# Substitutions in a minibinder against a DUF1572 protein

The surface this binder covers is mostly helical, a stretch of hydrophobic and aromatic side chains interspersed with glutamates and lysines. It belongs to a DUF1572 domain-containing protein from Bacteroidota, and the binder is an 87-residue chain with four helices. All structures and binding effects described here come from computation, and none were measured.

Target: MGKANEKVQDLNTIALLTFHVNYYLKGILNVFEGGELEIKDKFSFDMPEIKSEMDWLDLVNDFIHNSERFIDQVEKMDEKDLAQQFVKEEYGSYLRNIEAQIEHSYYHLGQISLIKKLIMQKH

Starting binder: TIAELRDFVIDLVESDEPLSPEELEENMKRIEEAMERLRGEPFSPKTIEELRKDLKLVAYYLFLLIFDNVSEEDREKFERYLAKILQ

The two are predicted to dock like this:
Amino acid sequence: MGKANEKVQDLNTIALLTFHVNYYLKGILNVFEGGELEIKDKFSFDMPEIKSEMDWLDLVNDFIHNSERFIDQVEKMDEKDLAQQFVKEEYGSYLRNIEAQIEHSYYHLGQISLIKKLIMQKH
Amino acid sequence: TIAELRDFVIDLVESDEPLSPEELEENMKRIEEAMERLRGEPFSPKTIEELRKDLKLVAYYLFLLIFDNVSEEDREKFERYLAKILQ
Repeated sequence: MGKANEKVQDLNTIALLTFHVNYYLKGILNVFEGGELEIKDKFSFDMPEIKSEMDWLDLVNDFIHNSERFIDQVEKMDEKDLAQQFVKEEYGSYLRNIEAQIEHSYYHLGQISLIKKLIMQKH
Repeated sequence: TIAELRDFVIDLVESDEPLSPEELEENMKRIEEAMERLRGEPFSPKTIEELRKDLKLVAYYLFLLIFDNVSEEDREKFERYLAKILQ
């Protein structure tokens, strides 16, 4: 918990970046499961304060759960499913949005990796 | 391309090599530049199999880094999940 919530310079914390990736993952997953796309970029960093190890574990477990559900949903899709319109025309296909989530996840994985190195090297 | 970003980032995750403050800043810029190139280029869609593989792979590495930040007593549970995710 301590290192995940450690603020270094003006960088986002590891916990905040985990929340941010999970925010979009949940939004897209909700659409896969028949709901609406309810996420907004302005709330994507609006993480509740992490005050305890339990708060951090709750976020980690939620991210694992959503990642597993996301993977399971994509495994069930065929090429016709992937070609379907995602929400509305301007958002493109299911395929486009799944690829965007993968790209977004690699982008933040890189940031988390570098922040972790910075934290470890200061200690 | 996505492969460029993926390969660079995975190398970062797997390296124990210490980085100077300048190298950290350069690598942050490289990540930003790689992402900007992706956004500025036409989408090159993956096959369904490549899509599924990359989804599992990025989840695996995110979990790997995130699990380093949990207590030791919970870490063994998460390591069992890591062993399963790429199967």

Each mutant is made from, and compared with, the working design, meaning the best so far. Substitutions are always in the binder, and the residues they contact are the target's.

## I2S+D54H+L55S+K56L

What happens when helix 3 changes at three consecutive positions, along with I2? Binder L55 nestles among target F70, I71, V74 and I102, K56 forms a salt bridge with E75, D54 hydrogen-bonds to Y106, and I2 touches E103.

Predicted affinity decreases sharply. H54 keeps the hydrogen bond, but S55 loses I71 and V74, L56 loses the salt bridge, and S2 disengages. A small polar residue probably underfills the hydrophobic site at 55, though no substitution is isolated.

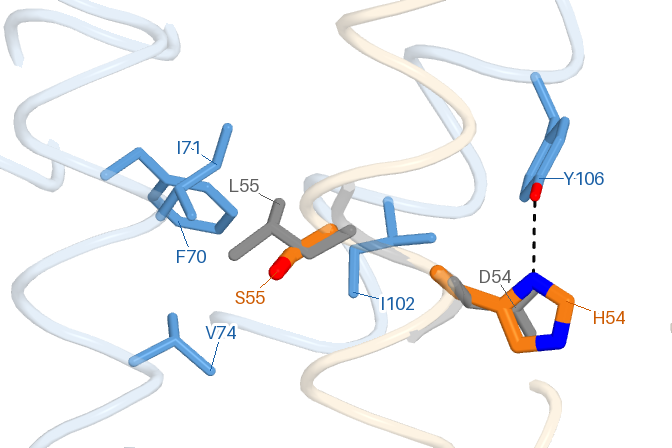
L55S and D54H beside target F70, I71, V74, I102 and Y106, with old side chains gray, new ones orange and target residues blue. These views use one predicted model apiece and draw its polar contacts as dashes; the text follows the consensus of the predictions, so the two can differ.

## I2R+S15Q+L51F+V70R

How do two arginines, a glutamine and a phenylalanine fare? Binder L51 sits among target L82, L95, I98, E99 and I102. I2 touches E103, V70 touches L57, and S15's backbone bonds to K117.

This mutant ranks far worse. Q15 keeps its bond, and R2 and R70 form salt bridges with target E103 and E53. However, F51 loses I98 and R70 leaves L57, so the new charge pairs may not repay poorer hydrophobic packing.

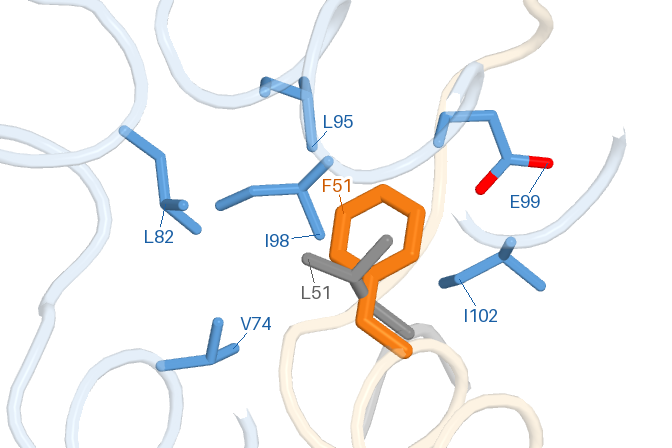
L51F with target L82, L95, I98, E99 and I102.

## E17W+M28F

What do aromatics bring to these sites? Binder M28, in helix 2, contacts target L11 and L114, while loop residue E17 only grazes K117 and Q121.

The ranking hardly moves. F28 adds target I115, binder L24 loses L114, and W17 finds no lasting partner. The packing changes may cancel.

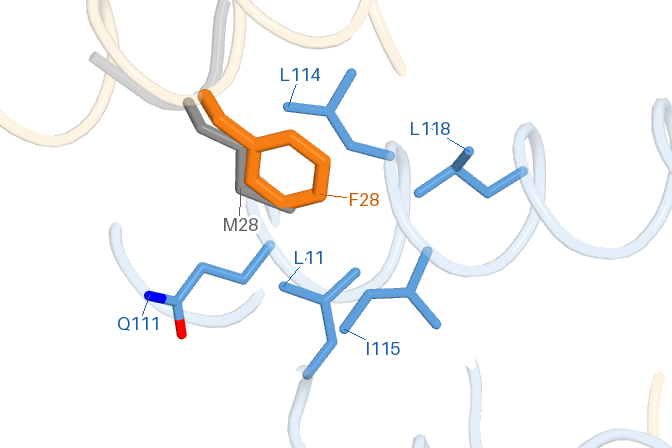
M28F with target L11, L114 and I115.

## P45D+D54A+A59Y+V70M

What follows when helix 3 trades an aspartate for alanine and an alanine for tyrosine, with changes in both flanking loops? Binder D54 contacts target I102 and Y106, A59 brushes I71, P45 touches L95, and V70 touches L57.

Predicted affinity is essentially unchanged. Y59 reaches target F63, S67 and F70, and M70 adds V60, perhaps offsetting the contacts given up at 45 and 54.

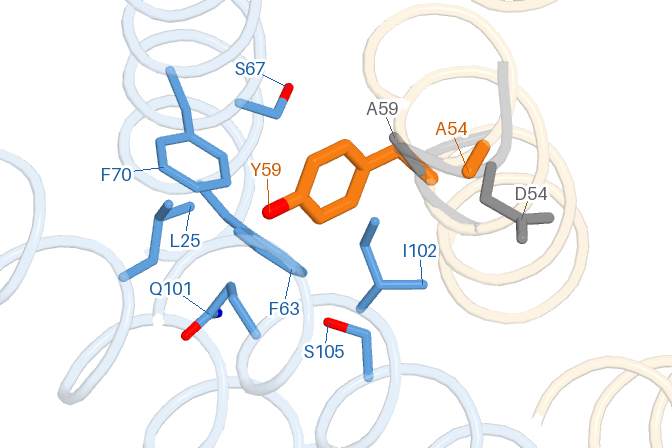
A59Y and D54A with target F63, S67, F70 and I102.

## L24V+E32N+M35W+K77R

How does helix 2 respond to reshaping, alongside a swap in helix 4? Binder L24 lies against target L114 and L118, E32 and M35 both contact Y107, and K77 has no regular partner.

The mutant outperforms in silico and becomes the working design. W35 spans target E103, H104 and Y107, V24 keeps both leucines, N32 retains a hydrogen bond to Y107, and R77 skims N61. Tryptophan's broad ring is a plausible contributor, but the credit belongs to the set.

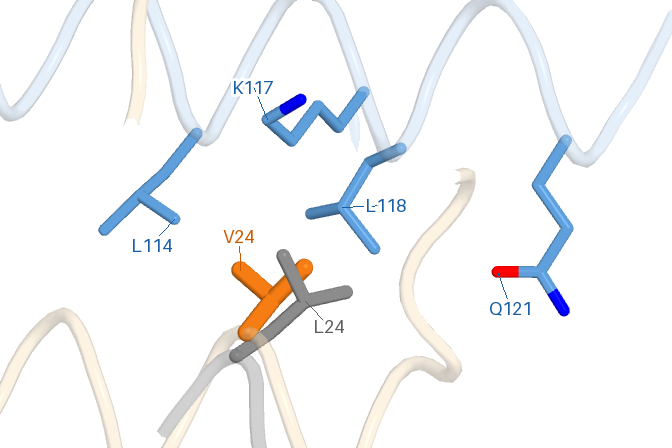
L24V with target L114, K117, L118 and Q121.

## I2R+L19Y+K46N+L55W

What does a tryptophan at 55 do in this company? Binder L55 occupies the site around target F70 and I102, I2 touches E103 and Y106, L19 touches K117, and K46's backbone bonds to E99.

The combination is predicted to impair binding severely. The binder cannot be placed reliably, so its new contacts are unknown. Tryptophan may be too large here, though position 2 has also changed in every steep drop so far.

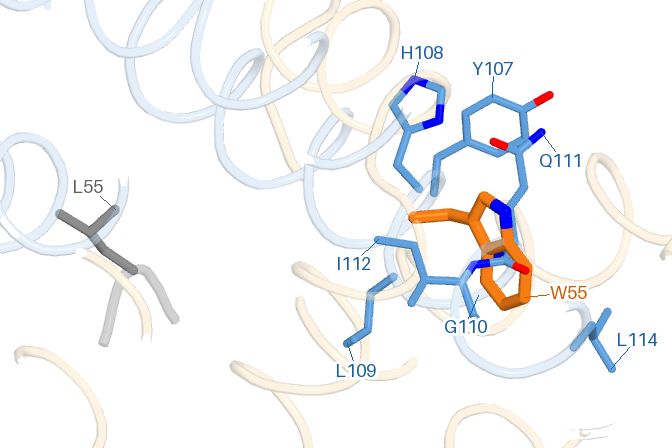
L55W, with the mutant superimposed on the working design's pose, and target Y107, L109, G110 and L114.

## L12A+L51R+D54K+I66L

What comes of two positive charges in helix 3, plus two aliphatic swaps? Binder L51 and D54 both contact target I102, with L51 also reaching L82, L95 and I98. L12 touches L114, and I66 meets T18, W56, V60 and F63.

This mutant ranks far lower, and its modelled placement is too uncertain to read contacts from. Burying arginine among hydrophobic residues is a likely cost, although the other substitutions could contribute.

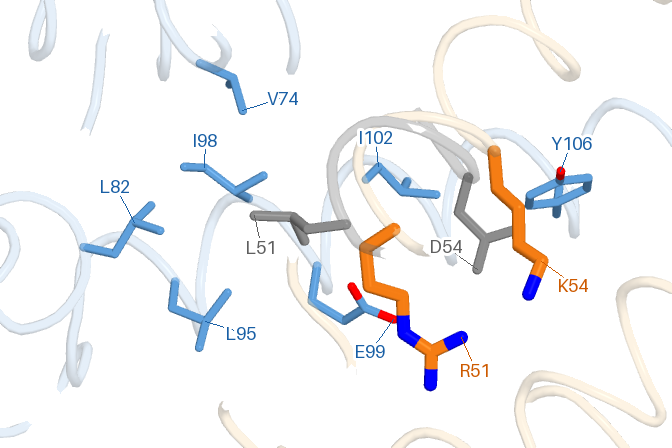
L51R and D54K with target L82, L95, I98, I102 and Y106.

## L12Y+V24I

How do larger side chains fare around target L114? Binder L12 and V24 both touch it, L12's backbone bonds to K117, and V24 also contacts L118.

Predicted affinity decreases. Y12 keeps its contacts and adds a backbone bond to target S113, while I24 trades L114 for K117. These modest shifts do not clearly explain the drop.

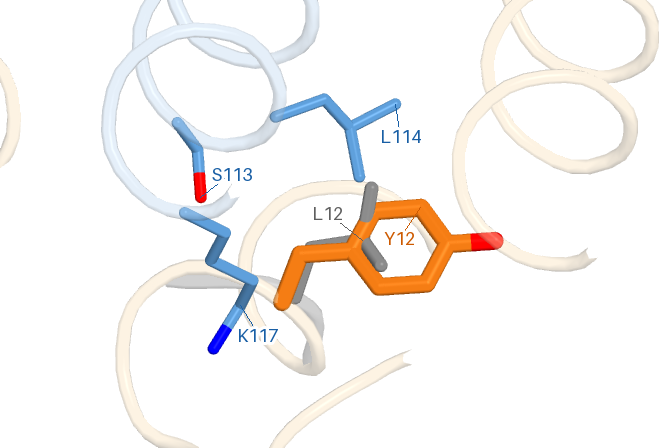
L12Y with target S113, L114 and K117.

## R6E+P21E

What do two glutamates change? Binder R6 rests against target Y106, and P21 against L118 and Q121.

The mutant ranks about level. E6 still touches Y106 and E21 keeps L118, suggesting that neither site is sensitive to charge. Binder D54's hydrogen bond to Y106 disappears without evident cost.

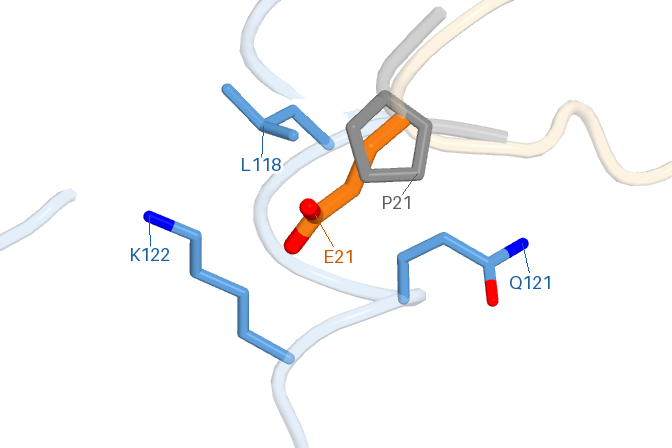
P21E with target L118, Q121 and K122.

## P21S+K56I+L57F+I85S

What if serines enter helices 2 and 4 while helix 3 grows more hydrophobic? Binder K56 contacts target I71 and pairs with E75, and P21 meets L118 and Q121. L57 and I85 only brush Y106 and I71, respectively.

It underperforms badly in silico. I56 keeps I71 but loses the salt bridge, and the other new residues make only glancing contact. Binder L51 also loses I102, and R52 its bonds to the target backbone. As with K56L, losing the lysine may matter, though other substitutions accompany it both times.

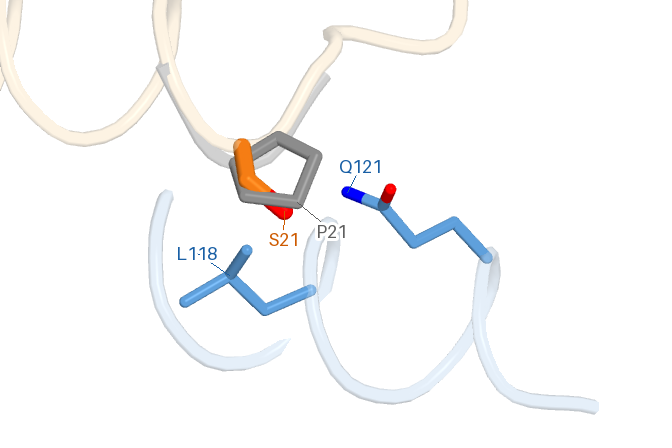
P21S with target L118 and Q121.

## F43Y+I85W

What do a hydroxyl and a large ring add? Binder F43, in a loop, lies against target L95, R96 and E99, while I85 grazes I71.

Predicted affinity holds steady. Y43 hydrogen-bonds to E99 but loses L95, and W85 contacts E68 and I71. Contacts at these probably exposed edges may be worth little.

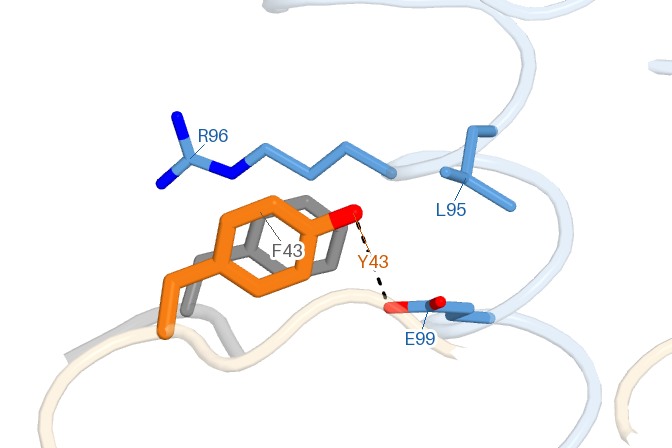
F43Y with target L95, R96 and E99.

## L5I+S20P

Does side-chain branching in helix 1, paired with a loop proline, matter? Binder L5 touches target Y106 and Y107, and S20 skims Q121.

The mutant ranks neither better nor worse. I5 keeps only Y107 and P20 remains marginal. Binder D16 gains a salt bridge with target K116, possibly compensating.

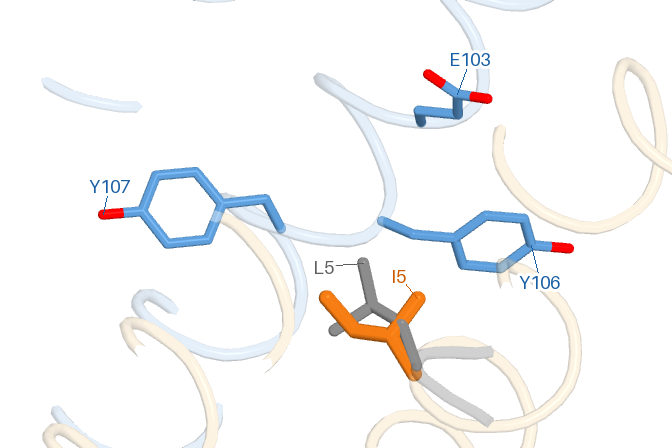
L5I with target E103, Y106 and Y107.

## K53R+N69L

What does leucine do at the end of helix 3, with a conservative swap further up? Binder N69 bonds through its backbone to target W56, while K53 has no consistent partner.

Predicted affinity increases, and this becomes the working design. L69 keeps that bond, forms another with target M1's backbone, and nestles against K3, A4 and I14. R53 remains unengaged, so added nonpolar contact at 69 is the likelier cause.

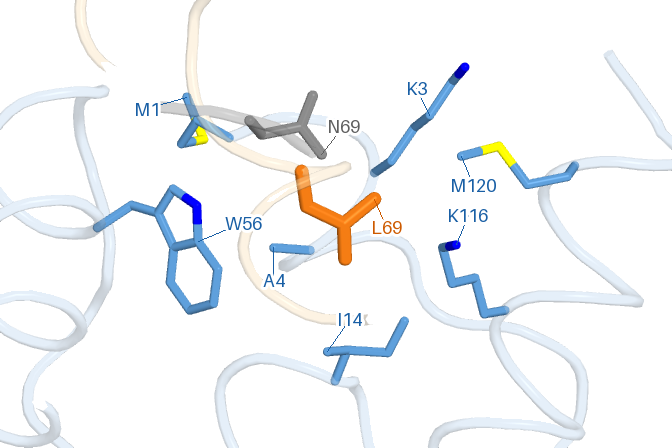
N69L with target M1, K3, A4, I14 and W56.

## E17G+F78I

What happens when two side chains shrink? Binder F78, in helix 4, covers target L57, V60, N61 and I64, while E17 grazes K117 and Q121.

The ranking stays much the same. G17 remains peripheral and I78 retains only V60, but binder R77 now lies against N61 and I64, perhaps covering for the missing ring.

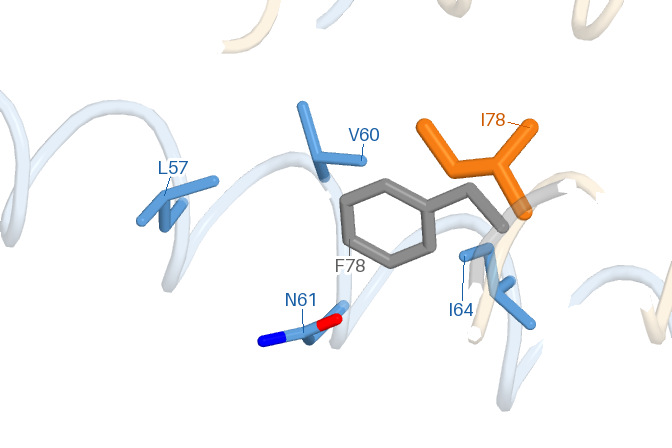
F78I with target L57, V60, N61 and I64.

## R6M+L19I

How do methionine and isoleucine serve here? Binder R6 touches target Y106, while L19 contacts K117 and bonds through its backbone to Q121.

Predicted affinity shows no real change. Both replacements preserve those contacts, which apparently do not require the original side chains.

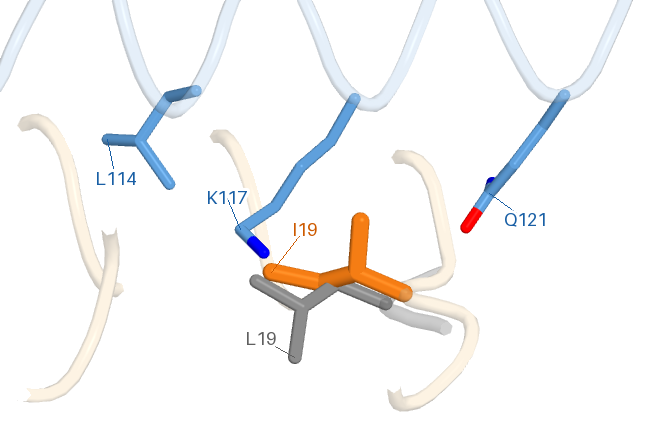
L19I with target L114, K117 and Q121.

## R52Q+L62Q+F78Y+Y81H

What do polar replacements do across helices 3 and 4? Binder R52 pairs with target E75 and bonds to the backbone of E75 and M77. L62 touches F63 and L109, F78 covers the patch around V60, and Y81 meets I64 and E68.

The mutant performs comparably in silico. Q52 loses the polar bonds and Q62 loses L109, while Y78 and H81 gain hydrogen bonds to target N61 and E68. Gains and losses may balance.

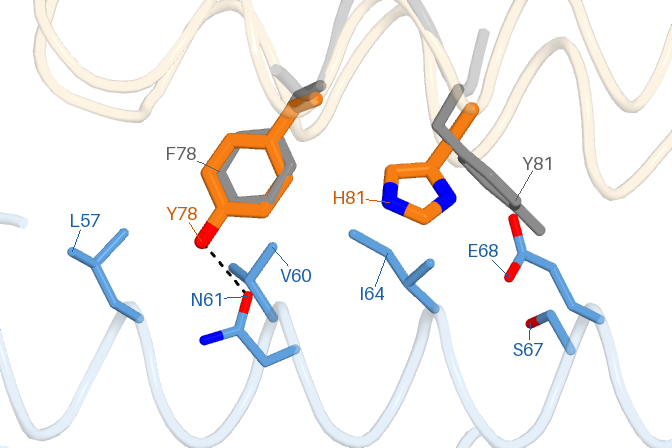
F78Y and Y81H with target V60, N61, I64 and E68.

## The resulting design

The best design overall carries L24V+E32N+M35W+K53R+N69L+K77R. It ranks higher than the start, and its interface is predicted with confidence.

Final binder: TIAELRDFVIDLVESDEPLSPEEVEENMKRINEAWERLRGEPFSPKTIEELRRDLKLVAYYLFLLIFDLVSEEDRERFERYLAKILQ

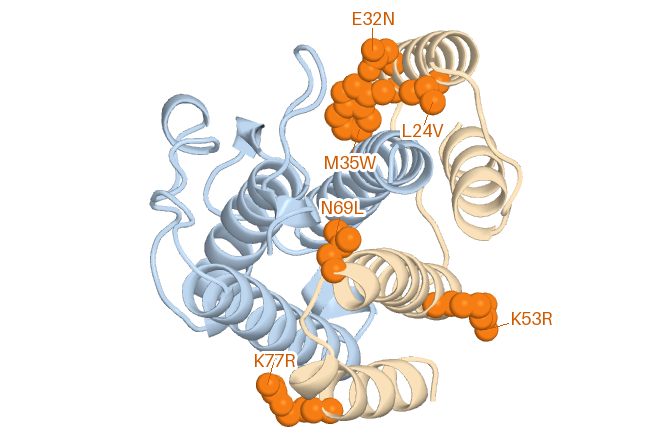
The whole complex, with the target pale blue, the binder pale orange and side chains that differ from the start as orange spheres.

## What this target wants

The predictions favor a hydrophobic helix 3, with binder L51 and L55 flanking target I102, I66 against W56 and V60, and K56 paired with E75. They also favor the sets that introduce a broad aromatic at 35, beside target Y107, and a leucine at 69, beside A4 and I14.

Aromatic or charged residues at 51, serine or tryptophan at 55, aliphatic residues at 56, and polar residues at 2 appear only in much lower-ranked mutants. They are best avoided, although none is tested alone, and the same caution applies to L12Y+V24I. Binder positions 6, 17, 43 and 78 look more permissive. Extra salt bridges or hydrogen bonds do not reliably raise predicted affinity, so preserving the hydrophobic fit comes first.